# Nanobody swaps against an ATP synthase delta/epsilon subunit

The target was an ATP synthase F1 complex delta/epsilon subunit N-terminal domain-containing protein from the Patescibacteria group.

Target sequence: MLTCTITSAKETQEYKNIQSVTVPGISGAIQILSGHAEMFNLLNSGKVILEYTNKNKEEKEINNAQCYIANDKVTIIV

Starting nanobody, numbered sequentially along the chain: QVQLQESGGGLVQAGGSLRLSCAASAAISSFPVMGWYRQAPGKERAAAAAAFGKDGTEAADSVKGRFTISRDNAKNTVYLQMNSLKPEDTAVYYCAALDSSYGIKYYWGQGTQVTVSS

A model of the two together, with the target as the first chain:
Amino acid sequence: MLTCTITSAKETQEYKNIQSVTVPGISGAIQILSGHAEMFNLLNSGKVILEYTNKNKEEKEINNAQCYIANDKVTIIV
Amino acid sequence: QVQLQESGGGLVQAGGSLRLSCAASAAISSFPVMGWYRQAPGKERAAAAAAFGKDGTEAADSVKGRFTISRDNAKNTVYLQMNSLKPEDTAVYYCAALDSSYGIKYYWGQGTQVTVSS
């Protein structure tokens, strides 16, 4: 189970109970599941897809951002 | 607290080059990620380039092949070499560093203006 945080200069939004996060990586979409190793990627502008453990999905639009993954946390810095 | 200070911005003609510097108050080898963001007039801030791990670098598609990030650990400085500059590269450029030692912390510089004239 993942936590996803989208943070900017103004605000931070935290999303809990996440089953997967899909991000628009520079080389293509990347799906992140729990147990993922520490990783960094630059992201293109596009959509972050949050799939909750209840199978609901949300989409969040982002600009070019950094994505850092560690310890079942996905941190997106816009 | 880590402080980041950018320098090297300025006015340059299209096709020209600039090198930005970001001096850190702590050893940059201790940050898993350092990079550059930019904010063009009327636009949201966007990541431009990042250095991560020992030798990893990435650049956004809009600047790939033109911008190169590098590090000098002895000087605690990260550089952004900007070549073949275009008017759309006009922005405030911010240095950023990720510290993951005791949770996730992100440090930002105050920004340096780059203006590319046609």
């Amino acid at each position: 189970m993942l936590t996803c945080t989208i943070t900017s200069a103004k605000e931070t939004q935290e999303y809990k109970n996440i089953q997967s996060v899909t991000v628009p990586g520079i080389s293509g979409a990347i799906q992140i599941l729990s147990g993922h190793a520490e990783m960094f990627n630059l992201l293109n502008s596009g959509k972050v897809i949050l799939e909750y453990t209840n199978k609901n999905k949300e989409e969040k639009e982002i600009n070019n951002a950094q994505c850092y993954i560690a310890n079942d946390k996905v941190t997106i810095i816009v | 607290q880590v402080q980041l200070q950018e320098s090297g911005g300025g006015l340059v003609q299209a096709g020209g080059s600039l090198r930005l510097s970001c001096a850190a108050s702590a050893a940059i080898s201790s940050f898993p990620v350092m990079g550059w963001y930019r904010q063009a007039p009327g636009k949201e801030r966007a990541a431009a380039a990042a250095a991560f791990g020992k030798d990893g670098t990435e650049a956004a598609d809009s600047v790939k092949g033109r911008f190169t990030i590098s590090r000098d650990n002895a000087k605690n400085t990260v550089y952004l070499q900007m070549n073949s500059l275009k008017p759309e590269d006009t922005a405030v450029y911010y240095c950023a560093a990720l510290d993951s030692s005791y949770g996730i912390k992100y440090y930002w510089g105050q920004g340096t203006q780059v203006t590319v004239s046609s």

All structures and binding outcomes here are computed predictions, not measurements.

## The CDRs around target Phe40 and Gln66

The first candidate had isoleucine in place of the nanobody's Phe52, a CDR2 residue that rested against target Phe40. Computed binding was essentially unchanged. Ile52 only grazed Phe40, and the backbone hydrogen bond to target Asn64 passed from nanobody Ala47 to Ala48. Such rearrangement may have offset the loss of the ring. The starting design remained the reference, the best so far.

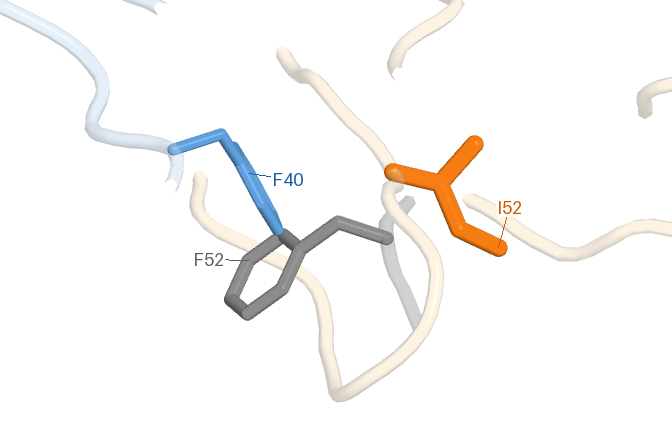
Isoleucine in place of Phe52 near target Phe40, with the old side chain gray, the new one orange and target residues blue. These views use one predicted model apiece and draw its polar contacts as dashes; the text counts only contacts that most of the models share.

Next came proline in place of Gly35, a CDR1 residue that just brushed target Gln66. Computed binding held level, and the swap was not kept. Pro35 found no lasting contact, and the pose shifted, with nanobody Tyr37 leaving target Ile77 and hydrogen-bonding to Gln66.

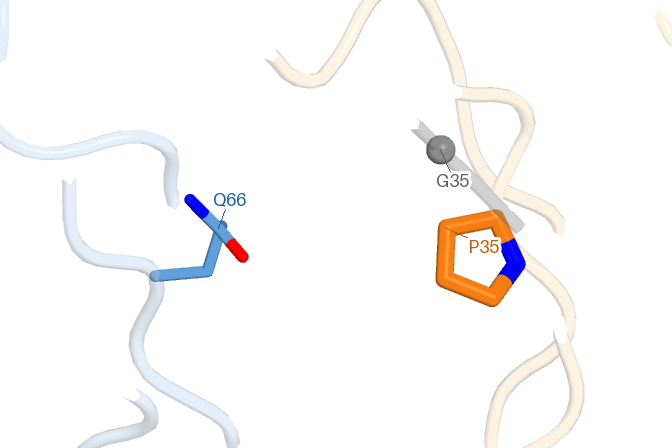
Proline in place of Gly35, with target Gln66.

Three swaps then came together: alanine in place of Val33, leucine in place of Phe52 and arginine in place of Ser100. Val33 and Phe52 had both leaned on target Phe40, while Ser100, in CDR3, had skimmed target Tyr68. The calculation favored this candidate, and it became the reference.

Arg100 lay against the target's Tyr68 and Glu38, forming a salt bridge with the latter. Leu52 touched target Phe40 and Asn41, Ala33 made only light contact, and nanobody Pro32 now met Phe40. The new charge pair was an attractive explanation, but no swap could be credited individually.

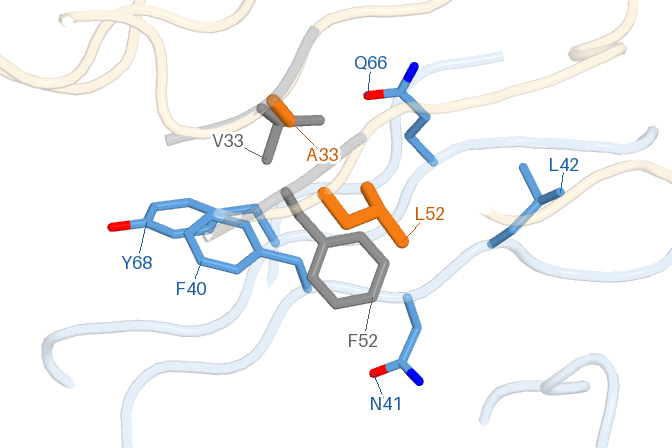
Leucine in place of Phe52 and alanine in place of Val33, with target Phe40, Asn41, Leu42, Gln66 and Tyr68.

## CDR3 and its neighbors along target Tyr68, Ile77 and Gln66

The next candidate carried phenylalanine in place of Leu98, which sat against the target's Phe40 and Tyr68 rings. The calculation was indifferent, so leucine stayed. Phe98 kept both partners, while nanobody Ile104 lost touch with target Thr75. Either hydrophobic side chain seemed able to cover this aromatic patch.

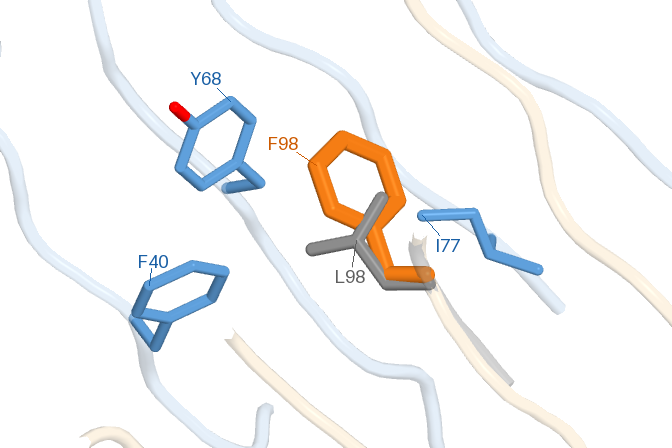
Phenylalanine in place of Leu98, with target Phe40, Tyr68 and Ile77.

Valine was tried in place of Tyr106, a CDR3 residue lying on target Ile77. Computed binding hardly moved, and the reference stood. Val106 still reached Ile77, suggesting that a modest nonpolar group was enough. In the framework, Tyr37 gained a hydrogen bond to target Gln66, and Arg45 lost its bond to the backbone of target Val78.

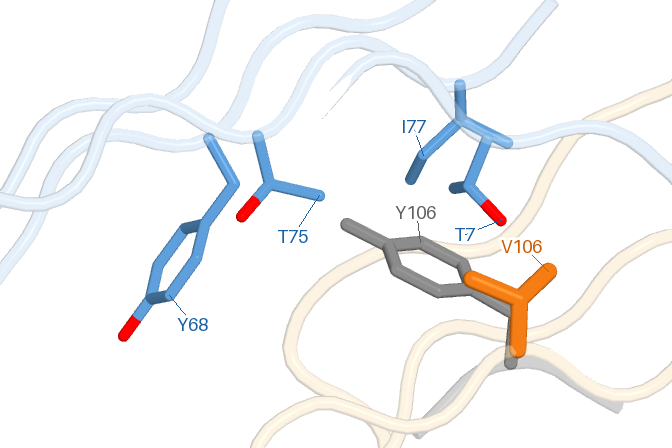
Valine in place of Tyr106, with target Thr7, Tyr68, Thr75 and Ile77.

Another candidate had aspartate in place of Ala50, whose methyl group in CDR2 touched target Gln66. Computed binding fell sharply, and the swap was discarded. The nanobody could not be placed reliably, so there were no new contacts to read. A carboxylate may have been costly to bury where only a methyl group had sat.

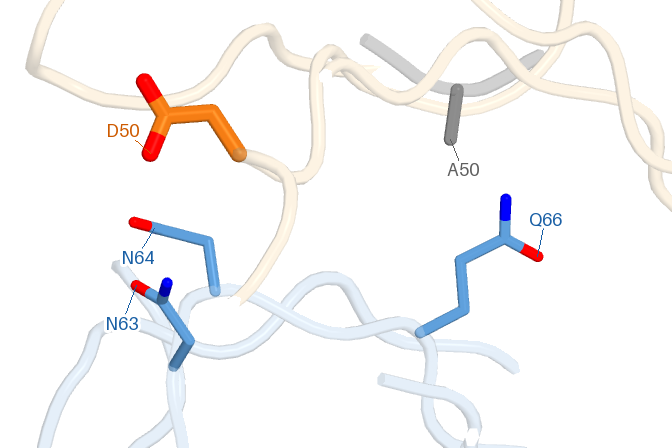
Aspartate in place of Ala50, laid onto the earlier design's pose, with target Asn63, Asn64 and Gln66.

The following candidate combined leucine in place of Pro32, leucine in place of Ile104 and phenylalanine in place of Tyr106. On the target, Pro32 had touched Phe40, Ile104 had covered Tyr68 and Thr75, and Tyr106 had met Ile77. The set was strongly disfavored by the calculation and was dropped. No dependable pose emerged. Since position 106 had accepted valine, suspicion fell more on the other swaps, though neither was isolated.

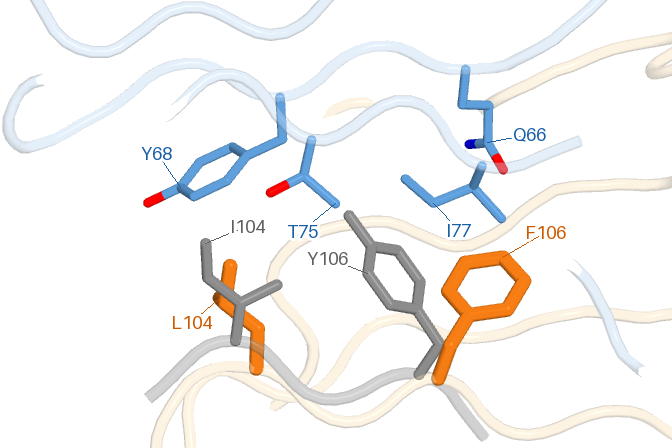
Phenylalanine in place of Tyr106 and leucine in place of Ile104, with target Gln66, Tyr68, Thr75 and Ile77.

## CDR2 and the other loops near target Phe40 to Leu42

Threonine was then put in place of Glu58. This CDR2 glutamate lay against target Ile26 and Leu42 and hydrogen-bonded to the Leu42 backbone. Computed binding went down, so glutamate was retained. The pose was too uncertain to interpret, but threonine was plausibly too short to make the same bond.

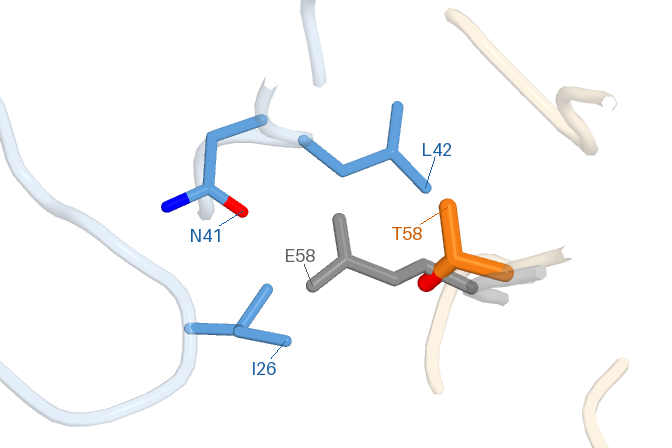
Threonine in place of Glu58, with target Ile26, Asn41 and Leu42.

The next candidate brought threonine in place of Pro32, valine in place of Gly35 and phenylalanine in place of Ile104. The old residues had, respectively, rested on target Phe40, grazed target Gln66 and covered target Tyr68 and Thr75. Computed binding dropped steeply, and none of the swaps was kept. There was no trustworthy pose to examine. Both this set and the preceding triple swap replaced Pro32 and Ile104, hinting that one or both mattered, although Val35 could also have contributed.

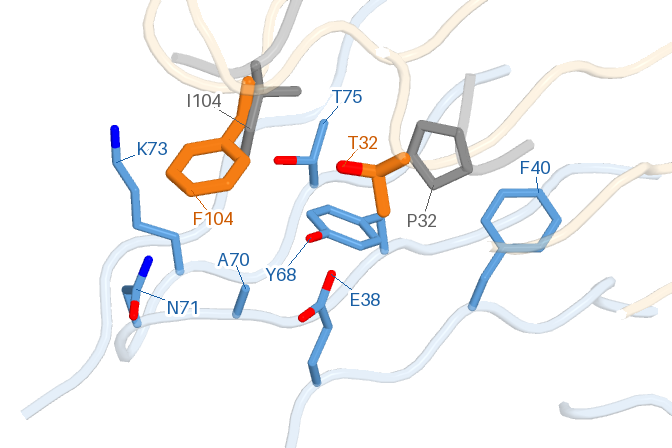
Phenylalanine in place of Ile104 and threonine in place of Pro32, with target residues including Glu38, Phe40, Tyr68 and Thr75.

Arginine was tried in place of Gly56, a CDR2 residue with no consistent target contact. Computed binding went up, and this candidate became the reference. Arg56 hydrogen-bonded to the backbone of target Phe40, presumably at the carbonyl oxygen. Its long side chain appeared to add an anchor from a previously idle position, without costing other contacts.

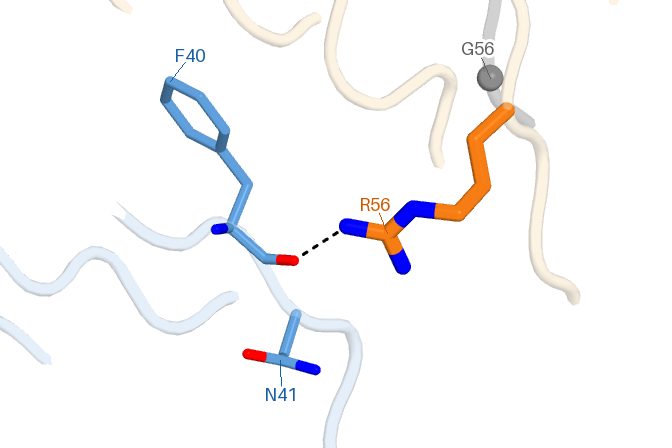
Arginine in place of Gly56, with target Phe40 and Asn41.

Then came leucine in place of Glu58, which still touched target Leu42 and bonded to its backbone. The calculation disfavored the swap, and it was set aside. Leu58 spread over target Ile26, Asn41 and Leu42, but its side chain could not hydrogen-bond. Nanobody Leu52 also lost target Asn41, and Arg100 no longer nestled against target Glu38. Broader nonpolar contact apparently did not replace the polar anchor.

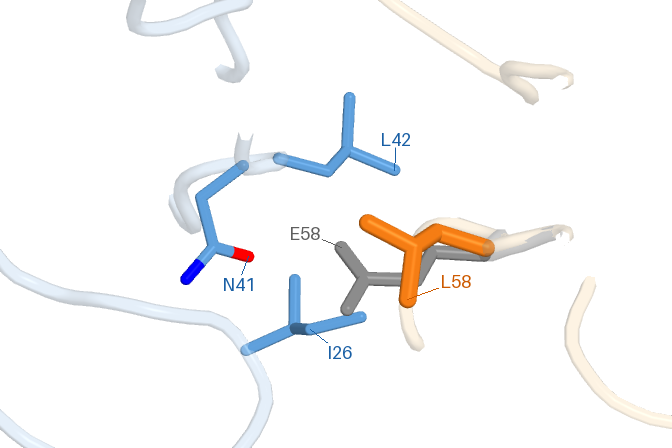
Leucine in place of Glu58, with target Ile26, Asn41 and Leu42.

The next candidate put phenylalanine in place of Leu52, which touched target Phe40 and Asn41, restoring the starting residue. Computed binding rose, making this the new reference. Phe52 kept both contacts and extended to target Leu42. Nanobody Ala33 settled against Phe40, and framework Glu44 and Arg45 gained hydrogen bonds from their backbones to target Asn63.

The ring probably filled this surface better than leucine. Isoleucine had matched phenylalanine in the starting design, however, so the advantage may have depended on the swaps acquired since.

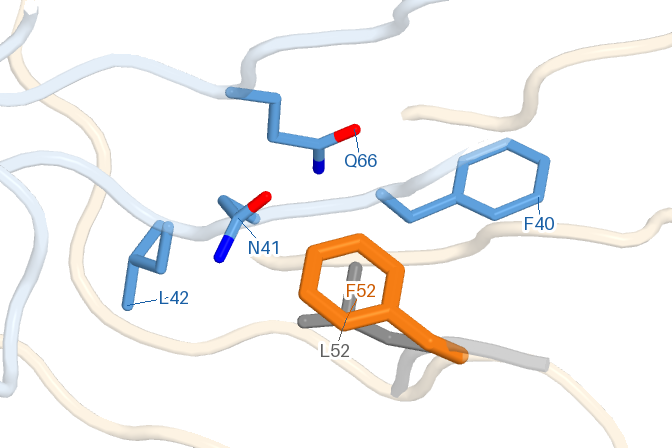
Phenylalanine in place of Leu52, with target Phe40, Asn41, Leu42 and Gln66.

Another candidate combined tryptophan in place of Glu58, tryptophan in place of Leu98 and leucine in place of Arg100. On the target, Glu58 had bonded to the Leu42 backbone, Leu98 had touched Phe40 and Tyr68, and Arg100 had paired with Glu38. The calculation heavily disfavored the combination, leaving the reference unchanged. No credible pose was found. The swaps removed both the glutamate anchor and the salt bridge while adding bulk, and any of these could have been responsible.

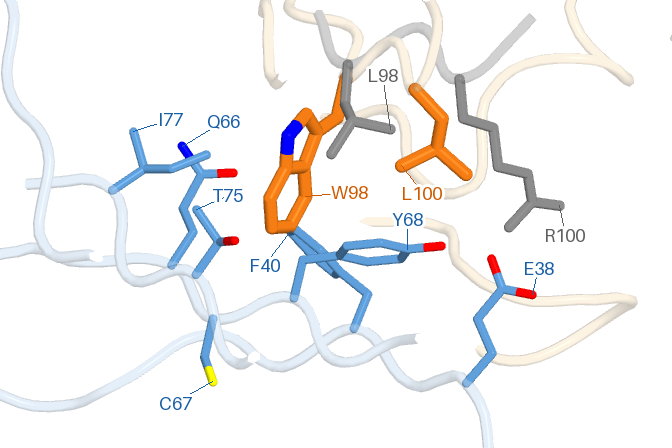
Tryptophan in place of Leu98 and leucine in place of Arg100, with target residues including Glu38, Phe40, Tyr68 and Ile77.

## CDR1 and CDR2 on either side of target Phe40

Isoleucine was tried in place of Pro32, the CDR1 residue resting on target Phe40. Computed binding declined, and proline stayed. Ile32 touched target Tyr68 instead, nanobody Phe52 lost target Asn41, and the framework bonds to target Asn63 disappeared. Proline's constrained ring may have held CDR1 in a shape suited to Phe40, which would also fit both combinations that removed it.

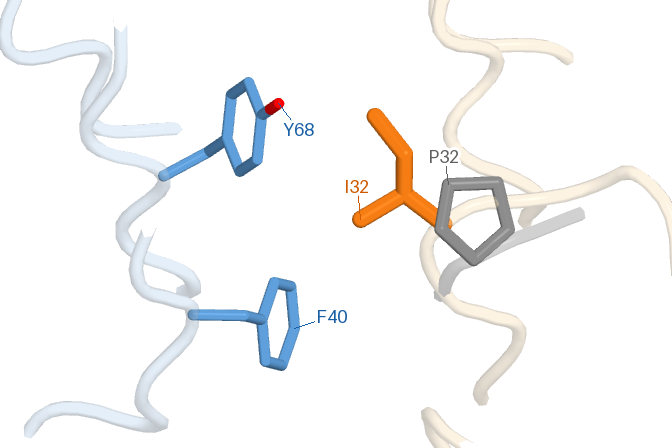
Isoleucine in place of Pro32, with target Phe40 and Tyr68.

The next candidate had isoleucine in place of Glu58, the hydrogen-bond partner of the target's Leu42 backbone. Computed binding went down by a wide margin, and the swap was not adopted. Ile58 touched target Asn41 and Leu42 without that bond. Nanobody Pro32 also left target Phe40, and Glu44 lost its bond to target Asn63. As with leucine, nonpolar contact seemed a poor substitute.

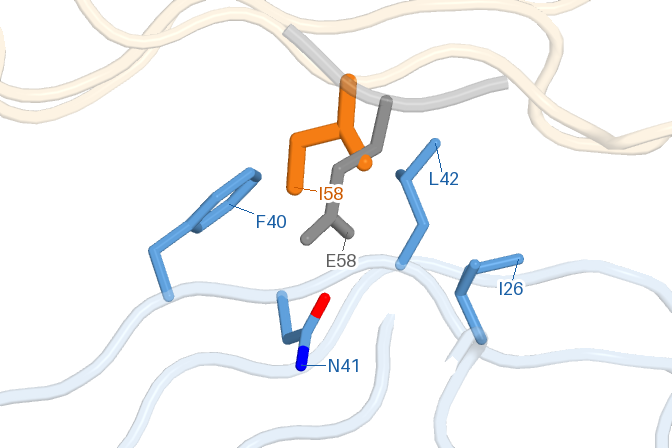
Isoleucine in place of Glu58, with target Ile26, Phe40, Asn41 and Leu42.

Leucine was then put in place of Ala33, which sat against target Phe40. This was strongly disfavored by the calculation, so alanine remained. Leu33 reached both Phe40 and target Gln66, but the framework lost its bonds to target Asn63, and nanobody Arg45 left target Ala9. The larger side chain may have acted as a wedge, changing how the rest of the nanobody sat.

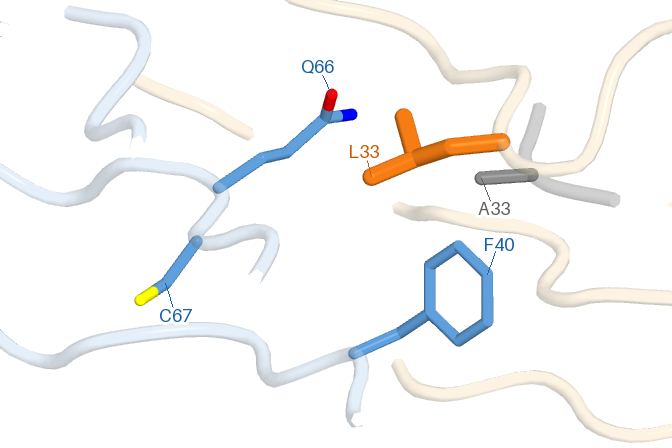
Leucine in place of Ala33, with target Phe40, Gln66 and Cys67.

Another candidate carried arginine in place of Glu58, reversing the charge beside the target Leu42 backbone to which the glutamate bonded. Computed binding fell markedly, and the reference was retained. Arg58 lay along target Ile26 and Leu42 but made no such bond, and nanobody Pro32 came off target Phe40. The likeliest reading was that a backbone NH needed an acceptor at the right distance. Arginine, leucine and isoleucine side chains offered none, and threonine lacked the reach.

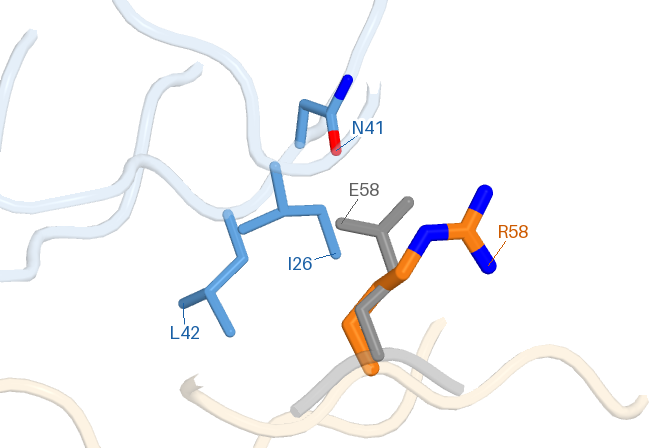
Arginine in place of Glu58, with target Ile26, Asn41 and Leu42.

The following candidate joined leucine in place of Ala33, phenylalanine in place of Leu98 and threonine in place of Tyr106. Ala33 had touched target Phe40, Leu98 target Phe40 and Tyr68, and Tyr106 target Ile77. Computed binding went down, and the set was not kept.

Leu33 moved to Tyr68 and Phe98 to Ile77, so neither covered Phe40, while Thr106 only skimmed target Thr7 and Ile77. The framework bonds to target Asn63 vanished again. Leu33 was the leading suspect, given its effect alone, although the contacts did not explain why this decline was smaller.

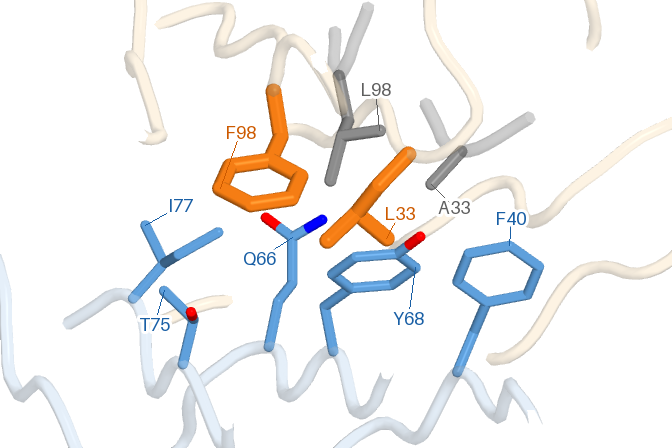
Phenylalanine in place of Leu98 and leucine in place of Ala33, with target Phe40, Gln66, Tyr68, Thr75 and Ile77.

Tyrosine was tried in place of Phe52, whose ring spanned target Phe40, Asn41 and Leu42. Computed binding stayed about level, and phenylalanine was retained. Tyr52 still lay against Phe40 and Asn41, and it hydrogen-bonded to the Asn41 and Leu42 backbones and to target Gln66. Those bonds may only have repaid the cost of stripping water from the hydroxyl.

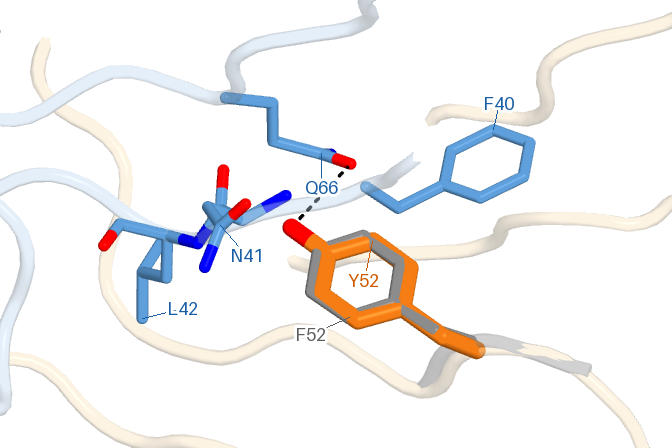
Tyrosine in place of Phe52, with target Phe40, Asn41, Leu42 and Gln66.

## The whole interface

The best design carried alanine in place of Val33, arginine in place of Gly56 and arginine in place of Ser100, with Phe52 restored. Its computed binding was far above that of the start, though the predicted interface was only moderately confident.

Final nanobody: QVQLQESGGGLVQAGGSLRLSCAASAAISSFPAMGWYRQAPGKERAAAAAAFGKDRTEAADSVKGRFTISRDNAKNTVYLQMNSLKPEDTAVYYCAALDRSYGIKYYWGQGTQVTVSS

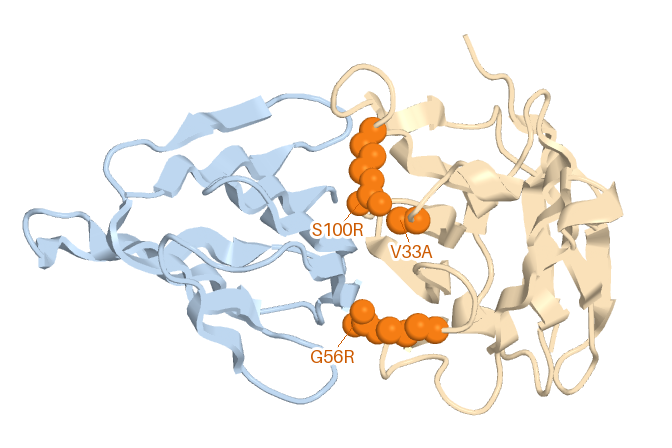
The whole final complex, with the target pale blue, the nanobody pale orange and side chains that differ from the start as orange spheres.

The predictions favored a close nonpolar fit around target Phe40, supplied by the nanobody's Pro32, a small Ala33, an aromatic residue at 52 and Leu98. Nanobody Leu98 and Ile104 covered target Tyr68, while Tyr106 and Trp108 covered target Ile77. Phenylalanine at 98 and valine at 106 were each tolerated without gain.

Around this patch, the calculation favored polar side chains long enough to reach specific partners. Nanobody Glu58 bonded to the target's Leu42 backbone and Arg56 to its Phe40 backbone. Arg100 paired with target Glu38, though its contribution was never isolated. The unchanged framework completed the interface, with Tyr37 against target Gln66, Ile77 and Val78, residues 44 to 47 along target Asn63 to Ala65, and Asp61 bonded to target Asn44.

The predictions argued against replacing the nanobody's Glu58 or Pro32, enlarging position 33 to leucine, or putting aspartate at 50. They favored keeping the snug fit at target Phe40 and adding polar contacts from its rim.